# A minibinder for a bacterial Aha1-like domain

A tryptophan on a helix, with two phenylalanines close by, marks the binding site on the target, a bacterial Activator of Hsp90 ATPase homologue 1/2-like C-terminal domain-containing protein.

Target sequence: MNKIKVKAIIDANIQKVWKHWNNPESIKGWAFASNTWECPYAENDLKVGGRFLTRMSAKDNSESFDFTGIYTEVVEFDTIKYIMDKADGEKQHRECKILFLDLGDGTTKVEEEFYLEEINSEEVQKAGWQAILENFKKFVANNQ

Starting binder, 71 residues: MTAKEQLIEFYAKEVNITVEETEGVFKLVEEVNPKFFDEMVELVRDDPGNLQEAFDEMLGMVIRIIFIGPN

Folding the sequences together gives this model.
Amino acid sequence: MNKIKVKAIIDANIQKVWKHWNNPESIKGWAFASNTWECPYAENDLKVGGRFLTRMSAKDNSESFDFTGIYTEVVEFDTIKYIMDKADGEKQHRECKILFLDLGDGTTKVEEEFYLEEINSEEVQKAGWQAILENFKKFVANNQ
Amino acid sequence: MTAKEQLIEFYAKEVNITVEETEGVFKLVEEVNPKFFDEMVELVRDDPGNLQEAFDEMLGMVIRIIFIGPN
């Protein structure tokens, strides 16, 4: 299987996790991995056929890019699926799946699956996506 | 433990991936930008109190490589 999986257990209930995952104001607070980057802009039309845009920018203004795509499945408090728009150098759009699982103890498991991009190794891709998910975990902990 | 090993273990813990996965990431970063890589290891070698700063810069480079490209 040519997929990357990342996961984290978030110290918040599934309603709060879902809100922070999908609310553009929250997304601007976590949709970056390193303190040397930021997310100055986010849009999120969370419905099947709706589009999203998350802008990530290096704080030194050297680089900026938009992470964009279209939703193919939205089941509140359960599953999001989307297709990433094709990035420069990729030959195909990437399918992605996010699962939200209420663990029954006030915490929520978030698991993401991505098909491998063609350019970067599995290790590098996992390192980046897992780091963003860990930043989400920290954001939620600080914005209860 | 060498400065490089300290940074690898710090990165692996912060990102929640294995040491082996982190070694692979560091190998790629070193190949892409050897000067940057050496500077980050030296930052830790000069003072282990710089681990957080070196980690932030390494992770920022990984993000750049994934979303923008190696150059």
């Amino acid at each position: 299987m040519n997929k990357i999986k990342v996961k984290a257990i978030i110290d918040a209930n599934i309603q709060k996790v879902w809100k922070h995952w999908n609310n553009p104001e929250s997304i601007k607070g976590w949709a970056f991995a390193s303190n040397t980057w930021e997310c100055p802009y986010a849009e999120n039309d969370l419905k099947v056929g709706g589009r999203f845009l998350t802008r990530m920018s290096a704080k030194d203004n050297s680089e900026s890019f938009d992470f964009t795509g279209i939703y193919t499945e939205v089941v509140e408090f359960d599953t999001i699926k989307y297709i990433m728009d094709k990035a420069d150098g990729e030959k195909q759009h990437r399918e992605c799946k996010i699962l939200f699982l209420d663990l029954g103890d006030g915490t929520t498991k978030v698991e993401e699956e991505f098909y491998l991009e063609e350019i970067n190794s599995e290790e590098v891709q996992k390192a980046g996506w897992q780091a963003i998910l860990e930043n989400f975990k920290k954001f939620v902990a600080n914005n209860q | 433990m060498t400065a490089k090993e300290q940074l690898i273990e710090f990165y692996a813990k912060e990102v929640n991936i294995t040491v082996e996965e982190t070694e692979g990431v560091f190998k790629l970063v070193e190949e892409v930008n050897p000067k940057f890589f050496d500077e980050m290891v030296e930052l830790v070698r000069d003072d282990p109190g710089n681990l957080q700063e070196a980690f932030d810069e390494m992770l920022g480079m990984v993000i750049r490589i994934i979303f923008i490209g190696p150059n």

All structures here are predicted, and every outcome is computed from their interfaces rather than measured. Each round edits the parent sequence, the best binder so far, and only an improvement is carried forward.

## Helix 4 and the target's charged residues

Round 1 combines Leu59→Ile and Phe67→Tyr in binder helix 4, and computed binding goes down. Isoleucine keeps target Ala33 and Ser34 but loses Ala131, while tyrosine keeps target Phe65 but loses Trp129 and Ile132. Either the altered branching or the added hydroxyl could suit this nonpolar surface poorly.

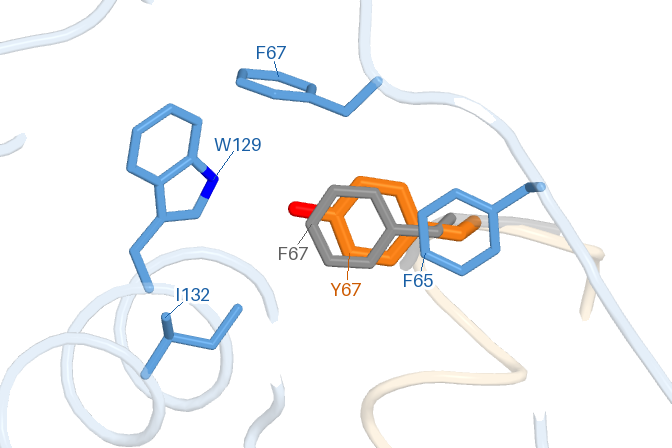
Phe67→Tyr, with the old side chain gray, the new one orange, and target Phe65, Phe67, Trp129 and Ile132 blue. These views use one predicted model apiece and draw its polar contacts as dashes; the discussion ignores those that don't recur across predictions.

In round 2, Leu59→Phe and Gly60→Ala make predicted affinity fall sharply. The parent's Gly60 backbone hydrogen-bonds to target Trp37, so added bulk may crowd a close approach. The variant has no reliably modelled placement, however, so contacts cannot confirm this.

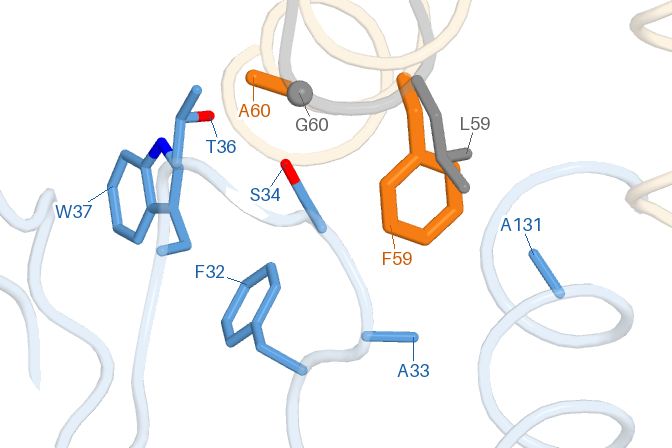
Leu59→Phe and Gly60→Ala with target Ala33, Ser34, Trp37 and Ala131.

Round 3, Phe67→Asp, ranks worse. Aspartate still touches target Phe65 but gives up Trp129 and Ile132. It also brings a negative charge near target Glu63, probably adding repulsion to the lost packing.

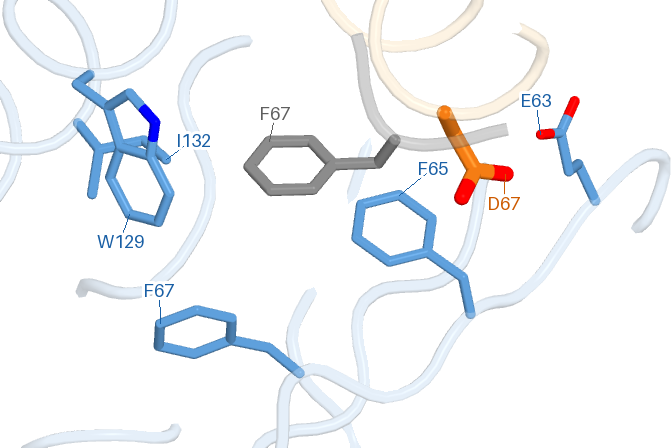
Phe67→Asp with target Glu63, Phe65, Trp129 and Ile132.

Glu21→Arg, in helix 2, is computed to be unfavorable in round 4. Glutamate forms a salt bridge with target Lys126, whereas arginine sets a positive charge beside that lysine, likely turning attraction into repulsion.

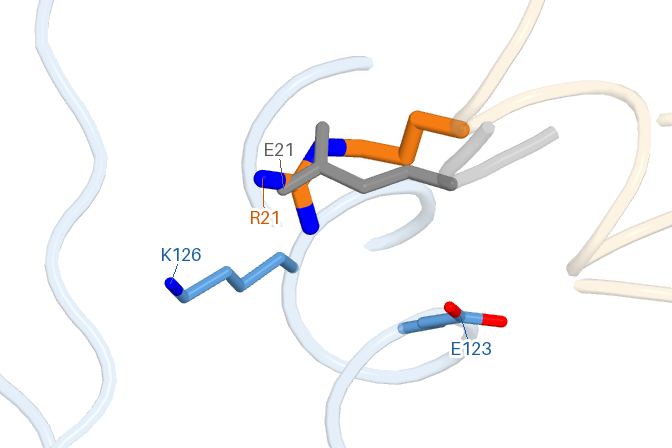
Glu21→Arg with target Glu123 and Lys126.

Round 5 makes Ile65→Leu in helix 4, and predicted affinity rises. A backbone hydrogen bond to target Asn120 gives way to a glancing contact with Val124, while binder Phe67 gains target Met56. The benefit may therefore come from reseating the nearby ring. Leu65 joins the parent sequence.

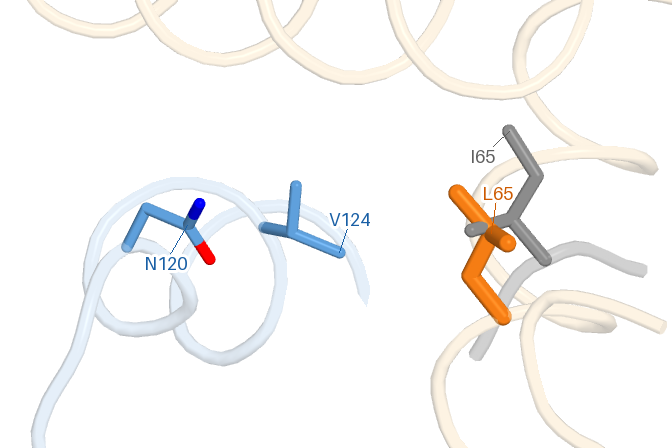
Ile65→Leu with target Asn120 and Val124.

In round 6, Glu14→Ser in helix 1 and Arg64→Met in helix 4 are together predicted to be harmless. Salt bridges to target Lys138 and Glu63 disappear, and methionine lies against target Trp37 and Glu63. The bridges may contribute little, or the new packing may offset their loss.

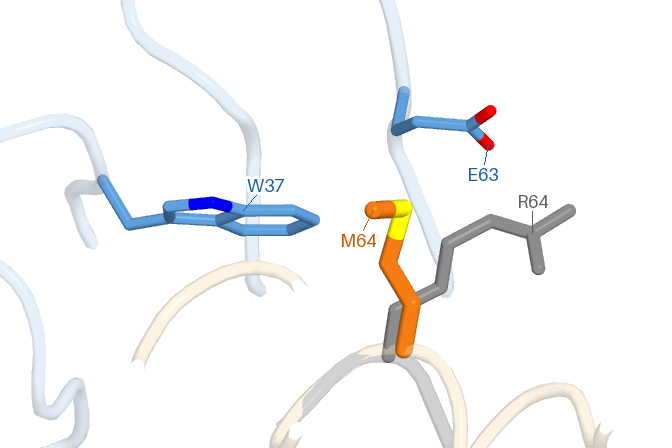
Arg64→Met with target Trp37 and Glu63.

## Along the target helix

Round 7 tries Ile17→Leu in the loop after helix 1, and computed binding goes down. Leucine retains target Ala127 but loses Gln130, and binder Val15 loses both. Isoleucine's shape seems to help position its neighbors.

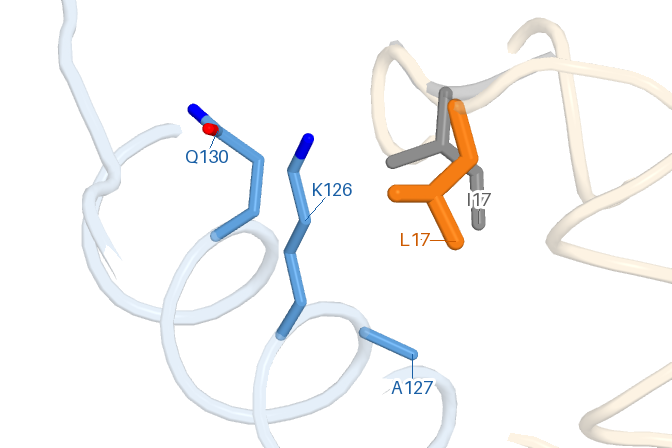
Ile17→Leu with target Lys126, Ala127 and Gln130.

With Ile63→Leu and Ile66→Thr in helix 4, round 8 ranks about the same. Leucine trades target Phe65 and Gly128 for Ser34 and Trp37. Threonine stays against target Gln125 and Gly128 and hydrogen-bonds to the Val124 backbone, perhaps compensating for its polarity.

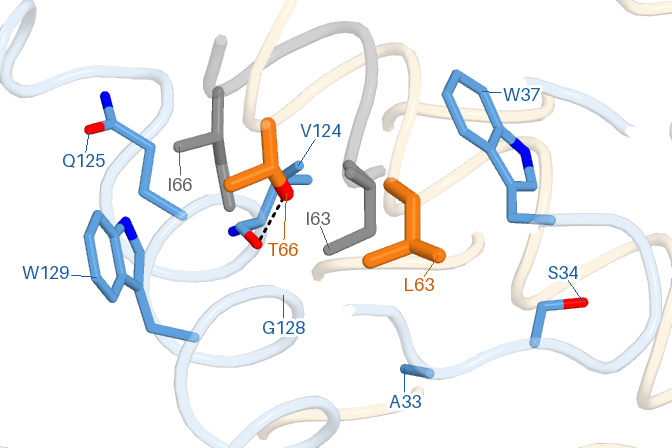
Ile63→Leu and Ile66→Thr with target Ala33, Trp37, Val124 and Gly128.

Round 9 pairs Val15→Trp in helix 1 with Val62→Leu in helix 4, and predicted affinity falls steeply. Leucine adds target Val124, but tryptophan exchanges target Ala127 and Gln130 for Glu134, which loses its hydrogen bond to binder Asn16. The large ring plausibly disrupts a snug fit, though neither edit is tested alone.

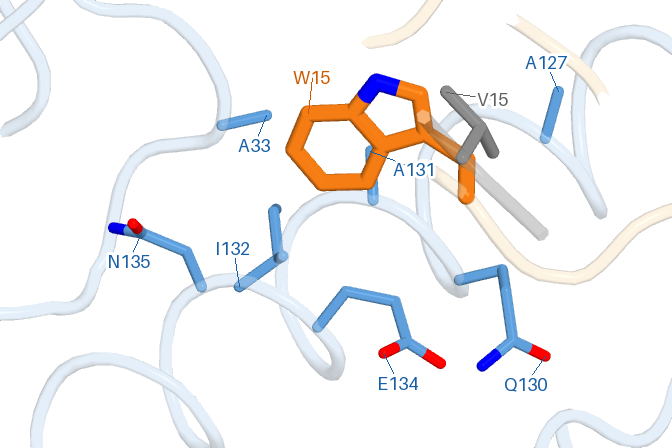
Val15→Trp with target Ala127, Gln130, Ala131 and Glu134.

Ile17→Thr and Phe67→Ala, in round 10, are predicted to be very harmful. Threonine loses target Ala127 and Gln130 and finds no lasting partner. Alanine touches target Phe65 and Phe67 but no longer reaches Met56, Trp129 or Ile132. Both nonpolar patches shrink, and either may carry the cost.

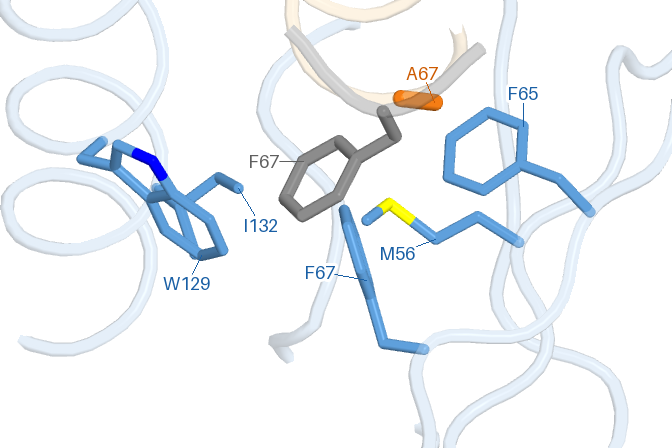
Phe67→Ala with target Met56, Phe65, Phe67, Trp129 and Ile132.

## The aromatic patch and neighboring loops

Round 11, Asp56→Ser in helix 4, leaves computed binding essentially unchanged. The backbone hydrogen bond to target Ser34 persists, and packing against target Asn35 becomes a hydrogen bond. The negative charge appears dispensable.

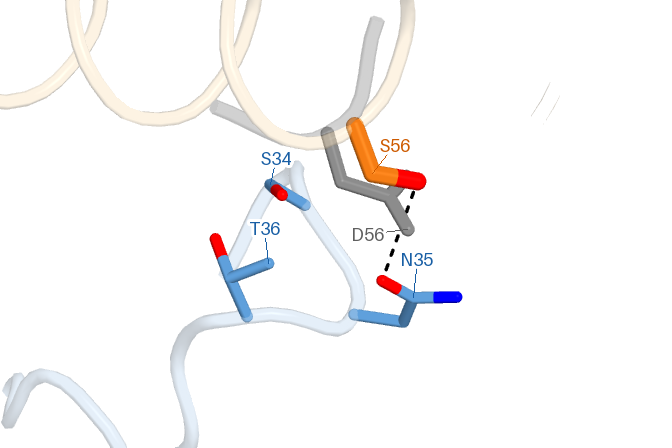
Asp56→Ser with target Ser34, Asn35 and Thr36.

In round 12, Phe67→His is computed to be unfavorable. Histidine hydrogen-bonds to target Glu63 and keeps Phe65, but loses target Met56, Phe67, Trp129 and Ile132. One polar bond apparently cannot replace the broad hydrophobic contact of a phenyl ring.

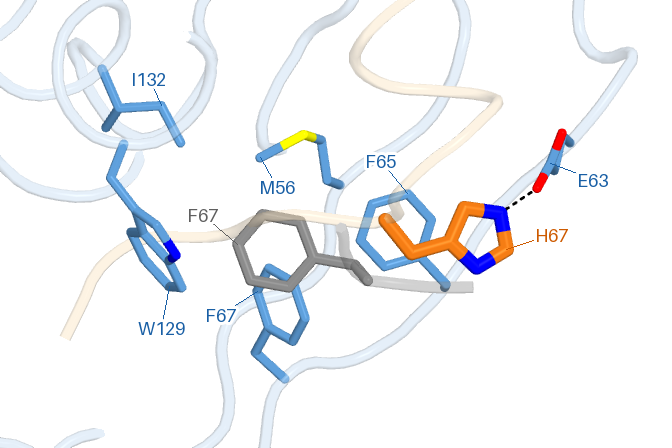
Phe67→His with target Met56, Glu63, Phe65 and Trp129.

Round 13 combines Tyr11→Phe in helix 1 with Ile68→Leu in helix 4, and computed binding goes up greatly. Residue 11 sheds its hydroxyl and remains against target Ala127. Leu68 keeps target Phe65 and adds Glu63, while binder Leu65 settles onto target Val124. Better packing may contribute, but these modest changes do not fully explain the gain or show which edit supplies it. Both enter the parent sequence.

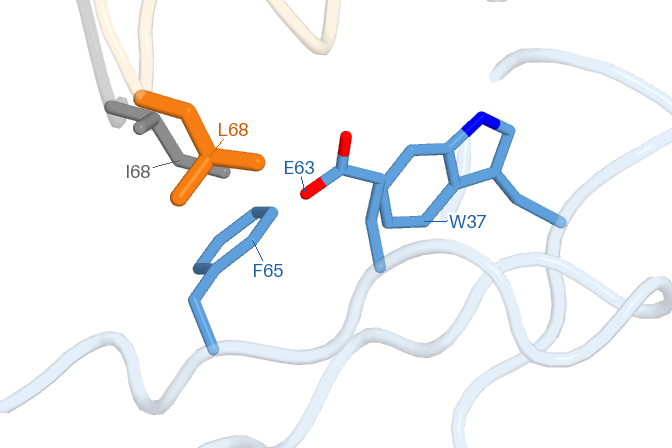
Ile68→Leu with target Trp37, Glu63 and Phe65.

Leu28→Glu, in helix 2, is predicted to be harmless in round 14. Glutamate preserves the contact with target Val124 and hydrogen-bonds to the backbone and side chain of target Ser121. These bonds may balance the cost of shielding a charge from water.

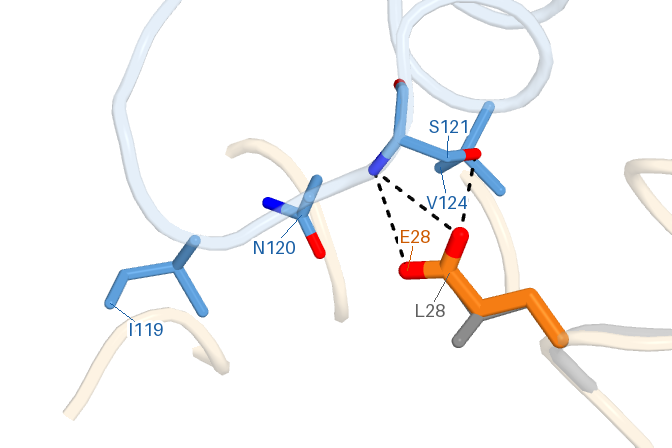
Leu28→Glu with target Asn120, Ser121 and Val124.

Round 15, Ile63→Lys, ranks far worse. The side chain leaves target Ala33, Gly128 and Ile132 for Trp37, Met56 and Phe65. A charge among these nonpolar groups, with no salt bridge, is probably expensive.

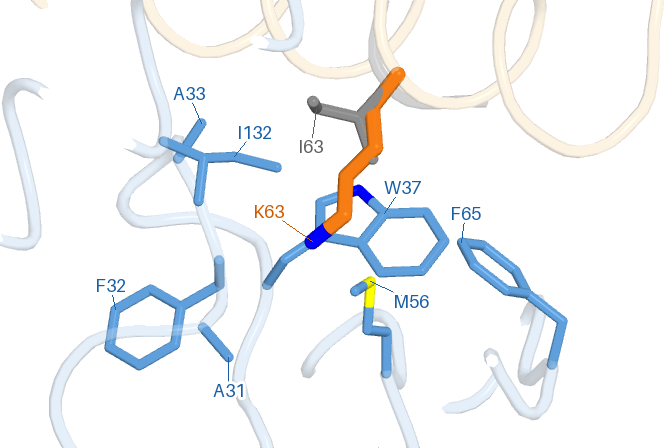
Ile63→Lys with target Ala33, Trp37, Met56, Phe65 and Ile132.

## The binder's helical face and its edges

Round 16 makes Val15→Gln, and predicted affinity falls a long way. Glutamine hydrogen-bonds to the backbone of target Ala127 but forfeits valine's packing there and on Gln130, and binder Asn16 again loses target Glu134. As with tryptophan, a larger side chain seems to unsettle this corner.

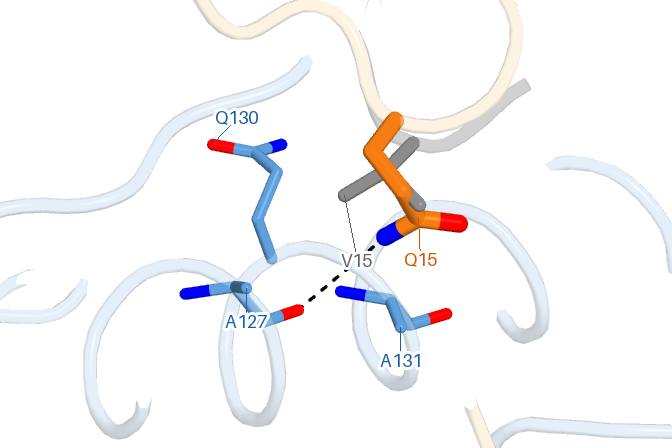
Val15→Gln with target Ala127, Gln130 and Ala131.

Phe55→Ser, in helix 4, is predicted to be helpful in round 17. Neither side chain touches the target consistently, so the effect is presumably indirect. Binder Asp56 gains packing against target Ser34, binder Val62 reaches target Val124, and binder Ile63 trades target Gly128 and Ile132 for Trp37, suggesting a small adjustment of the helix. Ser55 is carried forward.

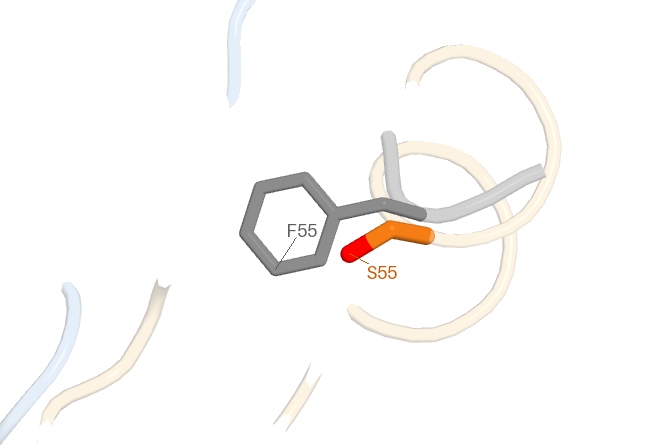
Phe55→Ser, with no target residue near enough to be drawn.

In round 18, Val25→Ser in helix 2 and Pro70→Phe in the tail send computed binding down. Serine replaces valine's contacts on target Glu123 and Val124 with a hydrogen bond to Asn120. Where proline grazes target Asn120, phenylalanine meets Ile119. The binder shifts, and its Val15 loses target Ala127, Gln130 and Ala131, a likely cost that cannot be assigned to either edit alone.

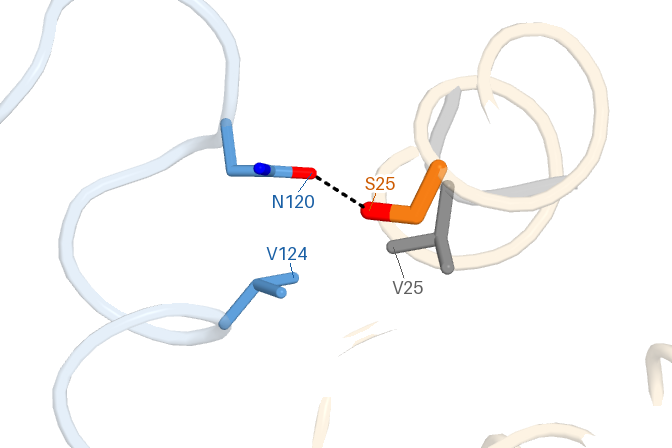
Val25→Ser with target Asn120 and Val124, the old binder overlaid on the new pose.

## The whole interface

The best design comes from round 17 and carries Tyr11→Phe, Phe55→Ser, Ile65→Leu and Ile68→Leu. It ranks far better than the start, and its interface is predicted with confidence.

Final binder: MTAKEQLIEFFAKEVNITVEETEGVFKLVEEVNPKFFDEMVELVRDDPGNLQEASDEMLGMVIRLIFLGPN

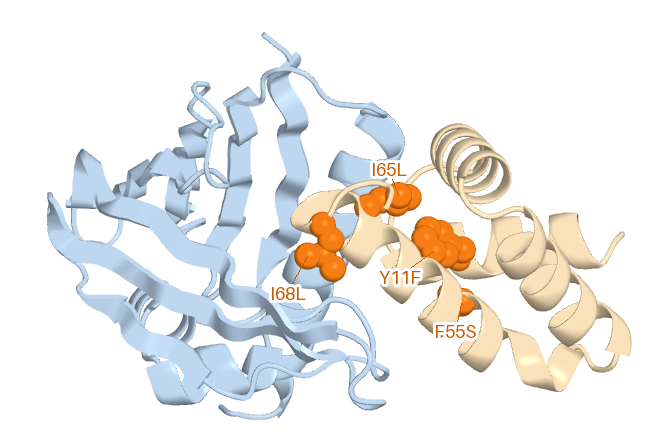
The final complex, with the target pale blue, the binder pale orange, and side chains that differ from the start as orange spheres.

The predictions favor a hydrophobic face on binder helix 4. Phenylalanine at 67 reaches target Met56, Phe65, Phe67 and Trp129, supported by an aliphatic residue at binder position 63 and leucine at 65. Leucine at 68 together with phenylalanine at 11 is also favored, as is serine at 55, outside the direct contacts. Against the target helix around Ala127, the binder fares best with a compact valine at 15, isoleucine at 17 and probably valine at 25, plus glutamate at 21 opposite target Lys126.

Binder positions 14, 28, 56, 64 and 66 appear more tolerant, although some change only in pairs. The predictions disfavor a polar or small residue at 67, a positive charge at 21 or 63, and added bulk at 15 or across 59 and 60. They also warn against gaining a hydrogen bond at the price of close nonpolar packing at 15 or 67.